A minibinder against an FMN-binding transcriptional regulator

A tryptophan on one of the target's strands offered both a broad aromatic face and a ring NH capable of hydrogen bonding. The target was an FMN-binding negative transcriptional regulator from Pseudomonadota, possibly a single domain of it, and the binder had 86 residues. All structures and binding effects described here were computed, not measured, and may be mistaken.

Target sequence: MIHPFSTWTNQDVADLIAAHPLAWIVSSGPAGFHATPLPLLADLDGEGRLVSLTGHMARSNPLVEVLERDGRALALFMGPHGYISPSWMSDRTQAPTWNYAVLRVEVRVRFSAVTVDEALDRLSSAMEVDRPKAWSPDEMGERLHRLGRGVIAFRADVERLDGRFKLGQDERDDVYADIMTGLGPGDLADWMGRFNPDR

Starting binder sequence: GESEEEREERRRRNEAAFEALMAELEAVKTKEEMNAVFEKFMKDANPELGEFLGALYAIMSEAFKQGYSKEQRFAQAYVVYYAMFS

Predicted structure:
């Protein structure tokens, strides 16, 4: 059975990561599972396919030791999500549900595959785009060196990518319209519109 | 391999377990209470559910330490479930 929520494009992945760069990095070690939220940047190939994620973490983060032993990890990107209430619908026999856009990325983390300066420059460029008087790390002067000694940069090579985009694609037209009215404008509504372009 | 009926039954069981977990977490106010709920559900978990519970526990523990509200932690839990169980 084909699931309509597993149909997405390279551009959907790139756009979701760009809009929601803060992801959970999760890995297990001898003492159990470890998780931390980190901003991650998408590295794309010439066809727009996600090939790696670039990030950094504090050297004191327990994940550093875990990932140095075994670089396998899970990156979970949590895009727009929300409860869909039958109270918005004329057809009151509809079941409640959640809509969401999420990515599950199985990765292999390599420390020292990118310099701290490169990782910080890329992150600032991404977050400062379209800001007036955009800030850059160079403005820190000597503080950049001190900050840099406390962090470690990494590349996380993508081994498997799975997306779940439950965004109203399977709803009847009347139910879809009721949901869009009930949600109102916002990130989840924008992504529902994106996945239903002819409605 | 696993039949389609067996796969569907496992999905229902995992979903029921997740909903039961979330219902118990509703009353949790402290990290220690959260630990106890997760320990309870881990005890009888099949391997697939056990891996999910381990990852979820790590995420919710870190979110708790970072001061996420209960609403924020619950949103994390639902999204992690959908990301991991398809």
């Amino acid at each position: 059975m084909i699931h309509p929520f597993s149909t997405w494009t390279n551009q959907d992945v790139a756009d979701l990561i760009a809009a929601h760069p803060l992801a959970w990095i999760v890995s297990s070690g001898p003492a159990g599972f470890h998780a931390t939220p980190l901003p991650l940047l998408a590295d794309l190939d010439g066809e727009g396919r996600l090939v790696s994620l670039t990030g950094h973490m504090a050297r004191s983060n327990p994940l550093v030791e875990v990932l140095e032993r075994d670089g396998r990890a899970l990156a979970l990107f949590m895009g727009p999500h929300g409860y869909i209430s039958p109270s918005w619908m004329s057809d009151r026999t509809q079941a409640p549900t959640w809509n969401y856009a999420v990515l599950r990325v199985e990765v292999r983390v390599r420390f020292s595959a990118v310099t701290v300066d490169e990782a910080l420059d890329r992150l600032s460029s991404a977050m400062e785009v379209d800001r007036p008087k955009a800030w850059s790390p160079d403005e820190m002067g000597e503080r950049l060196h001190r900050l840099g000694r406390g962090v470690i940069a990494f590349r996380a090579d993508v081994e498997r990518l799975d997306g779940r985009f439950k965004l109203g694609q399977d709803e009847r037209d009347d139910v879809y319209a009721d949901i869009m009215t009930g949600l109102g404008p916002g990130d989840l509504a924008d992504w529902m519109g994106r996945f239903n372009p002819d409605r | 391999g696993e039949s389609e009926e067996e796969r569907e039954e496992r999905r229902r069981r995992n979903e029921a377990a997740f909903e039961a977990l979330m219902a118990e977490l509703e009353a949790v106010k402290t990290k220690e209470e959260m630990n106890a709920v997760f320990e309870k559900f881990m005890k009888d978990a099949n391997p697939e559910l056990g891996e999910f519970l381990g990852a979820l526990y790590a995420i919710m523990s870190e979110a708790f330490k970072q001061g996420y509200s209960k609403e924020q932690r619950f949103a994390q839990a639902y999204v992690v479930y959908y990301a991991m169980f398809s």

The starting design lay across the target's strands. Its third helix met target Trp24, Val26, Phe33, His34 and Pro37. Its fourth met Leu74, Leu76, Met78, His81, Tyr100 and Val102, and hydrogen-bonded to Trp24 through binder Gln76. Each step made substitutions in the binder and was compared with the current lead, the best design up to that point.

The first step, Ala55Lys + Ala75Val + Tyr78Val, scored far below the starting design. Ala55 had rested on target Phe33, while Ala75 grazed Met78 and His81, and Tyr78 grazed Trp98. The variant had no reliable pose. A charged lysine beside Phe33 was a plausible cause, but the three effects could not be separated.

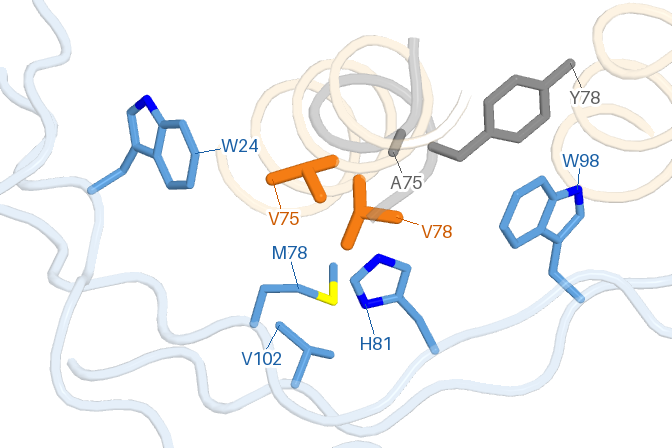
Ala75Val and Tyr78Val near target Met78, His81 and Trp98, with old side chains gray, new ones orange and target residues blue. These views use one predicted model apiece and draw its polar contacts as dashes; the text goes by what most predictions agree on, which may be fewer bonds.

Ala55Ser + Ile59Lys also ranked far lower. Both substitutions put polar groups where the binder had made nonpolar contacts, Ala55 with target Phe33 and Ile59 with Trp24 and Val26. No dependable pose emerged, perhaps because burying those groups was costly.

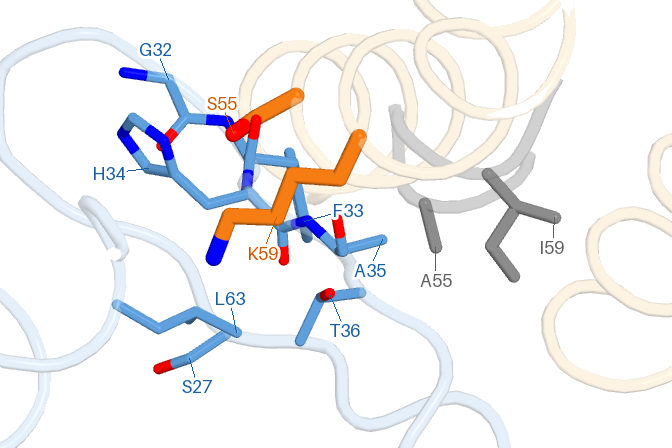
Ile59Lys and Ala55Ser, overlaid on the earlier pose, near target Phe33, His34 and Ala35.

Ala83Trp scored below the current lead. The alanine had sat against target Val102, whereas the tryptophan reached Leu74, Leu76 and Arg104. Binder Val80 lost its contact with Leu76 and Met84 its contact with Leu74, suggesting that the large ring displaced its neighbors' packing.

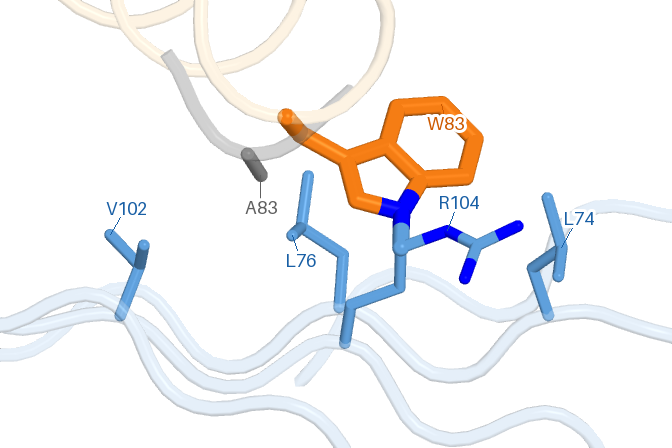
Ala83Trp with target Leu74, Leu76, Val102 and Arg104.

With Gln66Val + Ser86Trp, the design ranked lower. Gln66 had touched target Pro37, which the shorter valine no longer reached consistently. At the binder's C-terminus, Trp86 lay against Arg164, where the serine had only brushed Asp162 and Arg164. That gain apparently did not offset the costs of the pair.

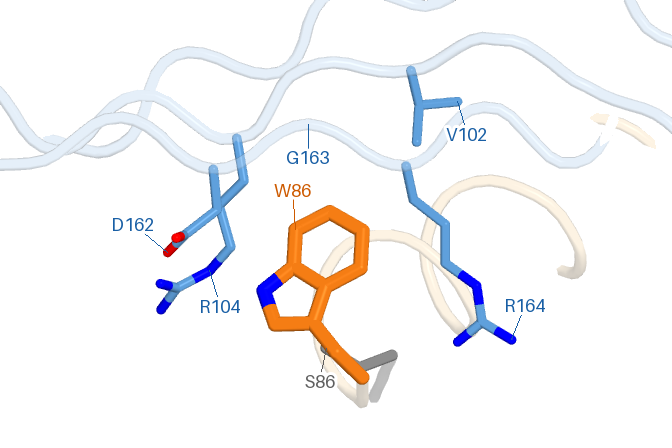
Ser86Trp beside target Asp162, Gly163 and Arg164.

Glu51Leu + Glu62Asp + Met84Ala scored far below the current lead. Glu51 had made only slight contact with target Phe33, but Glu62 had packed against Trp24 and Met84 against Leu74. Shortening those two side chains may have removed support from both helices, and the binder could not be placed with confidence.

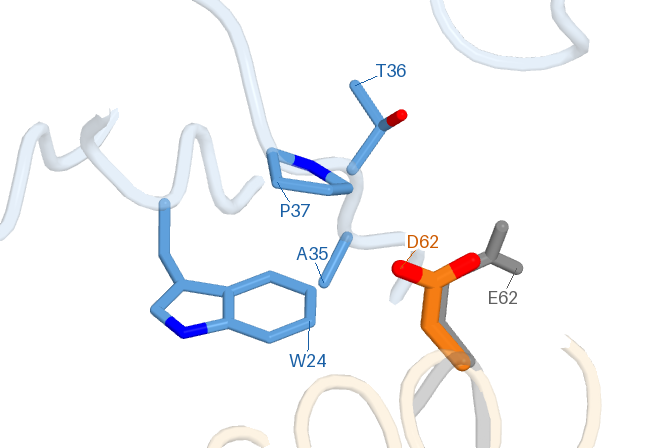
Glu62Asp, overlaid on the earlier pose, near target Trp24 and Pro37.

Ala58Val, made alone, ranked far lower. The alanine had fitted against target Phe33 and His34, and with valine there was no trustworthy pose. The helix probably passed too close to the target here to accept a branched side chain.

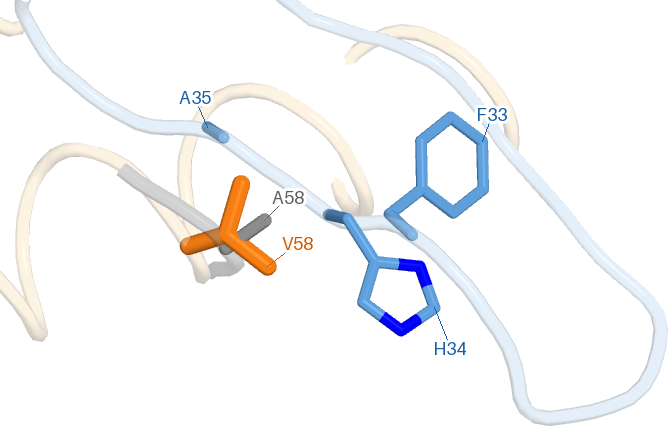
Ala58Val next to target Phe33, His34 and Ala35.

The next step, Ile59Tyr + Glu62Arg, scored far below the current lead. Both original residues had leaned on target Trp24, and Ile59 also on Val26. The pair added bulk and reversed a charge beside the tryptophan, either of which might explain the lack of a reliable pose.

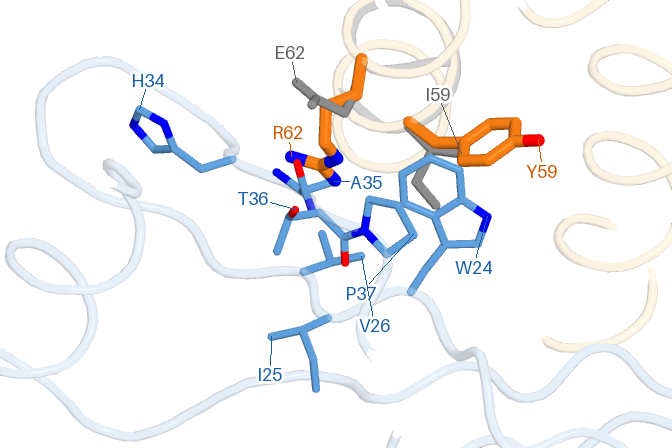
Ile59Tyr and Glu62Arg, overlaid on the earlier pose, near target Trp24, Val26 and Pro37.

Val79Leu ranked far higher and became the current lead. Leucine kept the valine's partners, target Met78, His81 and Val102, and the backbone of binder Phe85 gained a hydrogen bond to Arg164. The extra carbon probably filled this largely nonpolar space better, and leucine also suits a helix better than valine does.

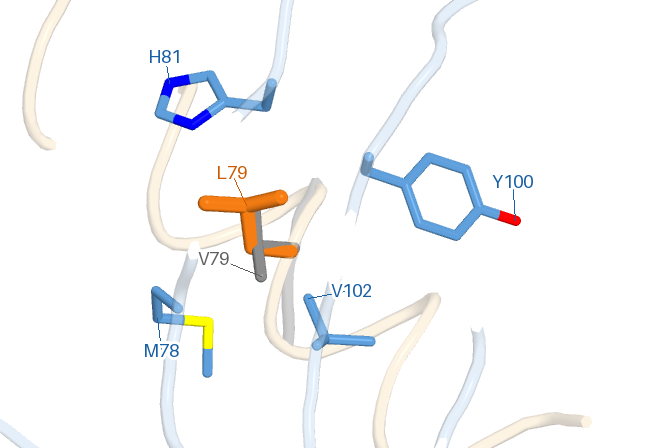
Val79Leu among target Met78, His81, Tyr100 and Val102.

On that background, Ala55Lys + Ala58Gln + Ser86Ala ranked far lower. Ser86 had only skimmed target Arg164, whereas both alanines had packed against Phe33. Long polar side chains in their place were the likelier reason that the pose became uncertain.

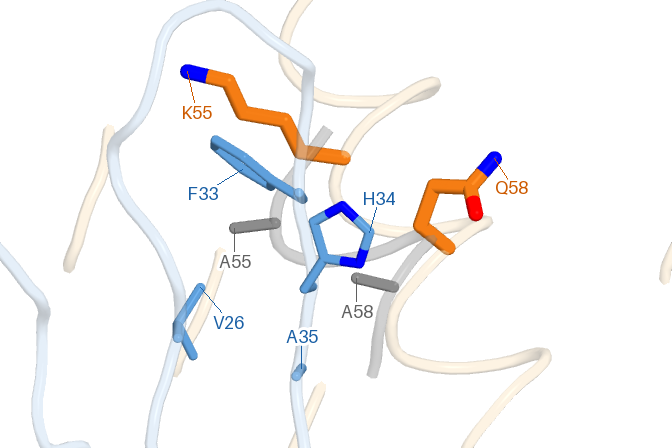
Ala58Gln and Ala55Lys near target Val26, Phe33 and His34.

Glu62Asp, this time alone, scored far below the current lead. Aspartate still touched target Trp24, and binder Glu51 even gained a salt bridge with Arg104, so the contacts did not explain the drop. Aspartate's shorter nonpolar stem and weaker helix preference may have contributed.

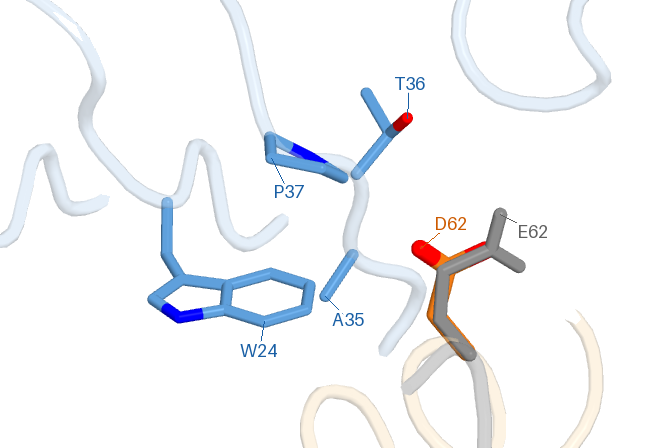
Glu62Asp beside target Trp24, Ala35 and Pro37.

Ala58Trp + Leu79Trp ranked far lower. Large rings replaced the alanine at target Phe33 and His34 and the leucine at Met78, His81 and Val102, and no convincing pose remained. Since even valine had been unfavorable at position 58, the result said little about position 79 itself.

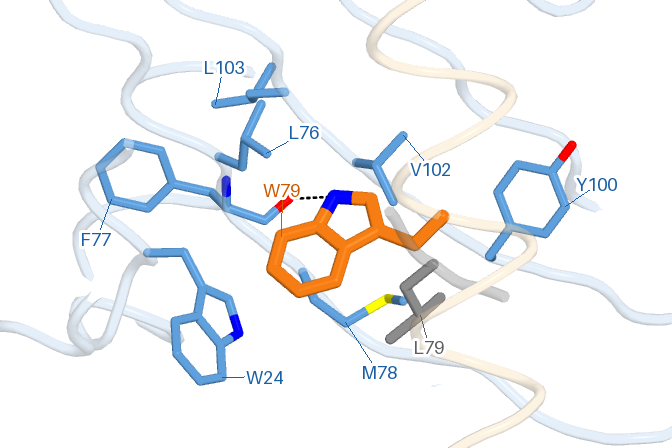
Leu79Trp near target Met78, Tyr100 and Val102.

A design with only Ile59Leu scored far below the current lead. Isoleucine had contacted both target Trp24 and Val26, but leucine retained only Trp24. Because the two are isomers, the position of the branch appeared to matter, and hydrophobicity alone was not enough.

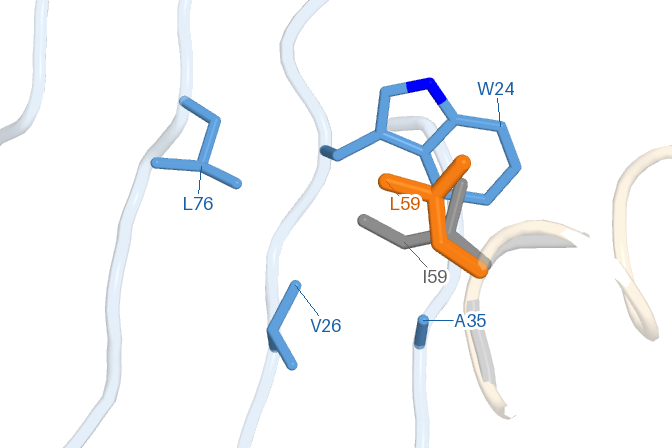
Ile59Leu with target Trp24, Val26, Ala35 and Leu76.

Ala55Val + Ala75Ile scored above the current lead and replaced it. Val55 kept the contact with target Phe33 and added Val26 and Leu74. Ile75 packed against Trp98, where the alanine had merely brushed His81. Both plausibly buried more nonpolar surface, although neither was tested alone.

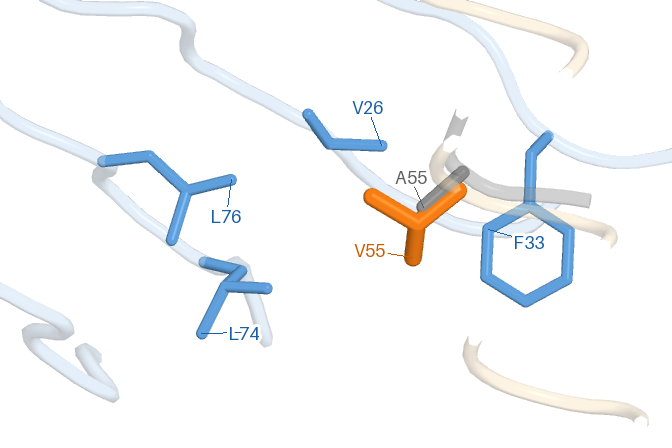
Ala55Val among target Val26, Phe33, Leu74 and Leu76.

Met60Leu + Gln66Met + Tyr82Asn ranked higher, and all three were carried forward. Position 60 had no persistent target contact before or after. Met66 settled against target Pro37, which the glutamine by then only grazed. Asn82 kept the tyrosine's packing on Tyr100 and added a hydrogen bond to it, while binder Tyr78 gained contacts with Trp98 and Tyr100. The smaller residue may have made room for Tyr78, but the gain could not be assigned to one substitution.

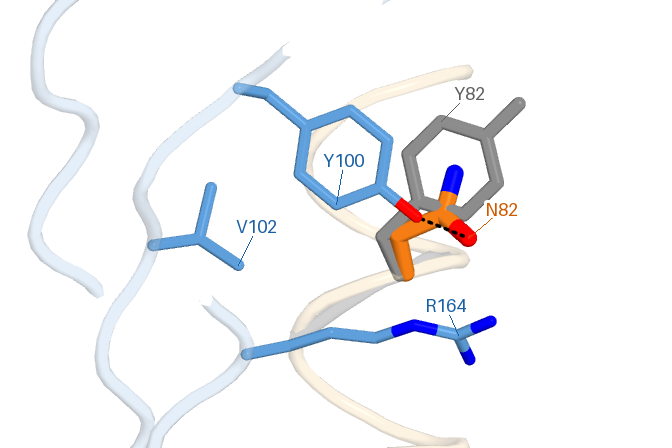
Tyr82Asn near target Tyr100, Val102 and Arg164.

Glu62Trp + Asn82Ser + Ser86Ala scored below the current lead. Trp62 kept the contact with target Trp24 and extended to Pro37, Ser82 preserved the hydrogen bond and packing with Tyr100, and Ala86 came against Arg164. However, binder Met66 lost Pro37, Val80 lost Met78, and the Phe85 backbone lost its hydrogen bond to Arg164. The new tryptophan may have crowded out Met66, and the losses apparently outweighed the gains.

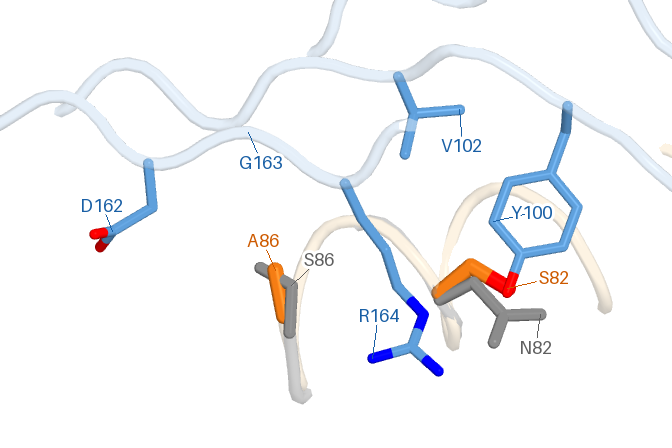
Asn82Ser and Ser86Ala near target Tyr100, Asp162 and Arg164.

The best design overall carried Ala55Val + Met60Leu + Gln66Met + Ala75Ile + Val79Leu + Tyr82Asn. It ranked far higher than the starting design, and its interface was predicted with confidence.

Final binder sequence: GESEEEREERRRRNEAAFEALMAELEAVKTKEEMNAVFEKFMKDANPELGEFLGVLYAILSEAFKMGYSKEQRFIQAYLVYNAMFS

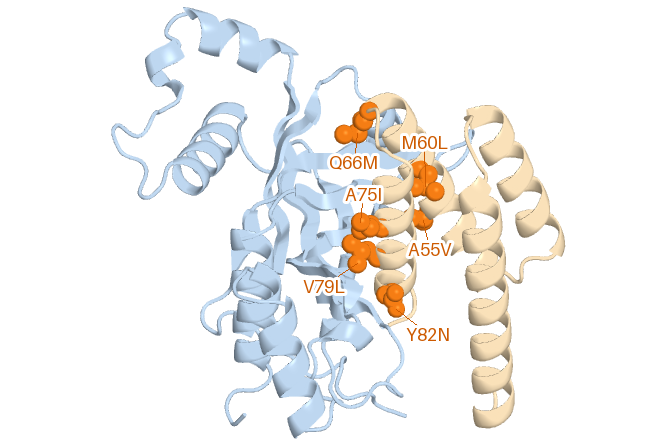
The final complex, with the target pale blue, the binder pale orange and the side chains that differ from the start as orange spheres.

The predictions favored closely fitted, mostly nonpolar side chains against the target's strands. On the binder's third helix, these were a small hydrophobic valine at 55 for target Val26, Phe33 and Leu74, alanine at 58 against Phe33 and His34, and isoleucine at 59 across Trp24 and Val26. Glutamate was preferred at 62 beside Trp24, and the long Met66 reached Pro37.

On the fourth helix, the clearest gain came from leucine at 79, which finally lay among target Met78, His81, Tyr100 and Val102. The favored design also covered Trp98 with Phe74, Ile75 and Tyr78, and held Val80, a small Ala83 and Met84 against the nonpolar patch around Leu74, Leu76 and Val102. Its hydrogen bonds ran from binder Gln76 to Trp24, from Asn82 to Tyr100, and from the Met84 and Phe85 backbones to Arg104 and Arg164.

The predictions disfavored enlarging position 58, tryptophan at 83, and even the conservative Ile59Leu and Glu62Asp. Polar or charged residues at 55 and 59 also appeared worth avoiding, though they were tested only in combinations.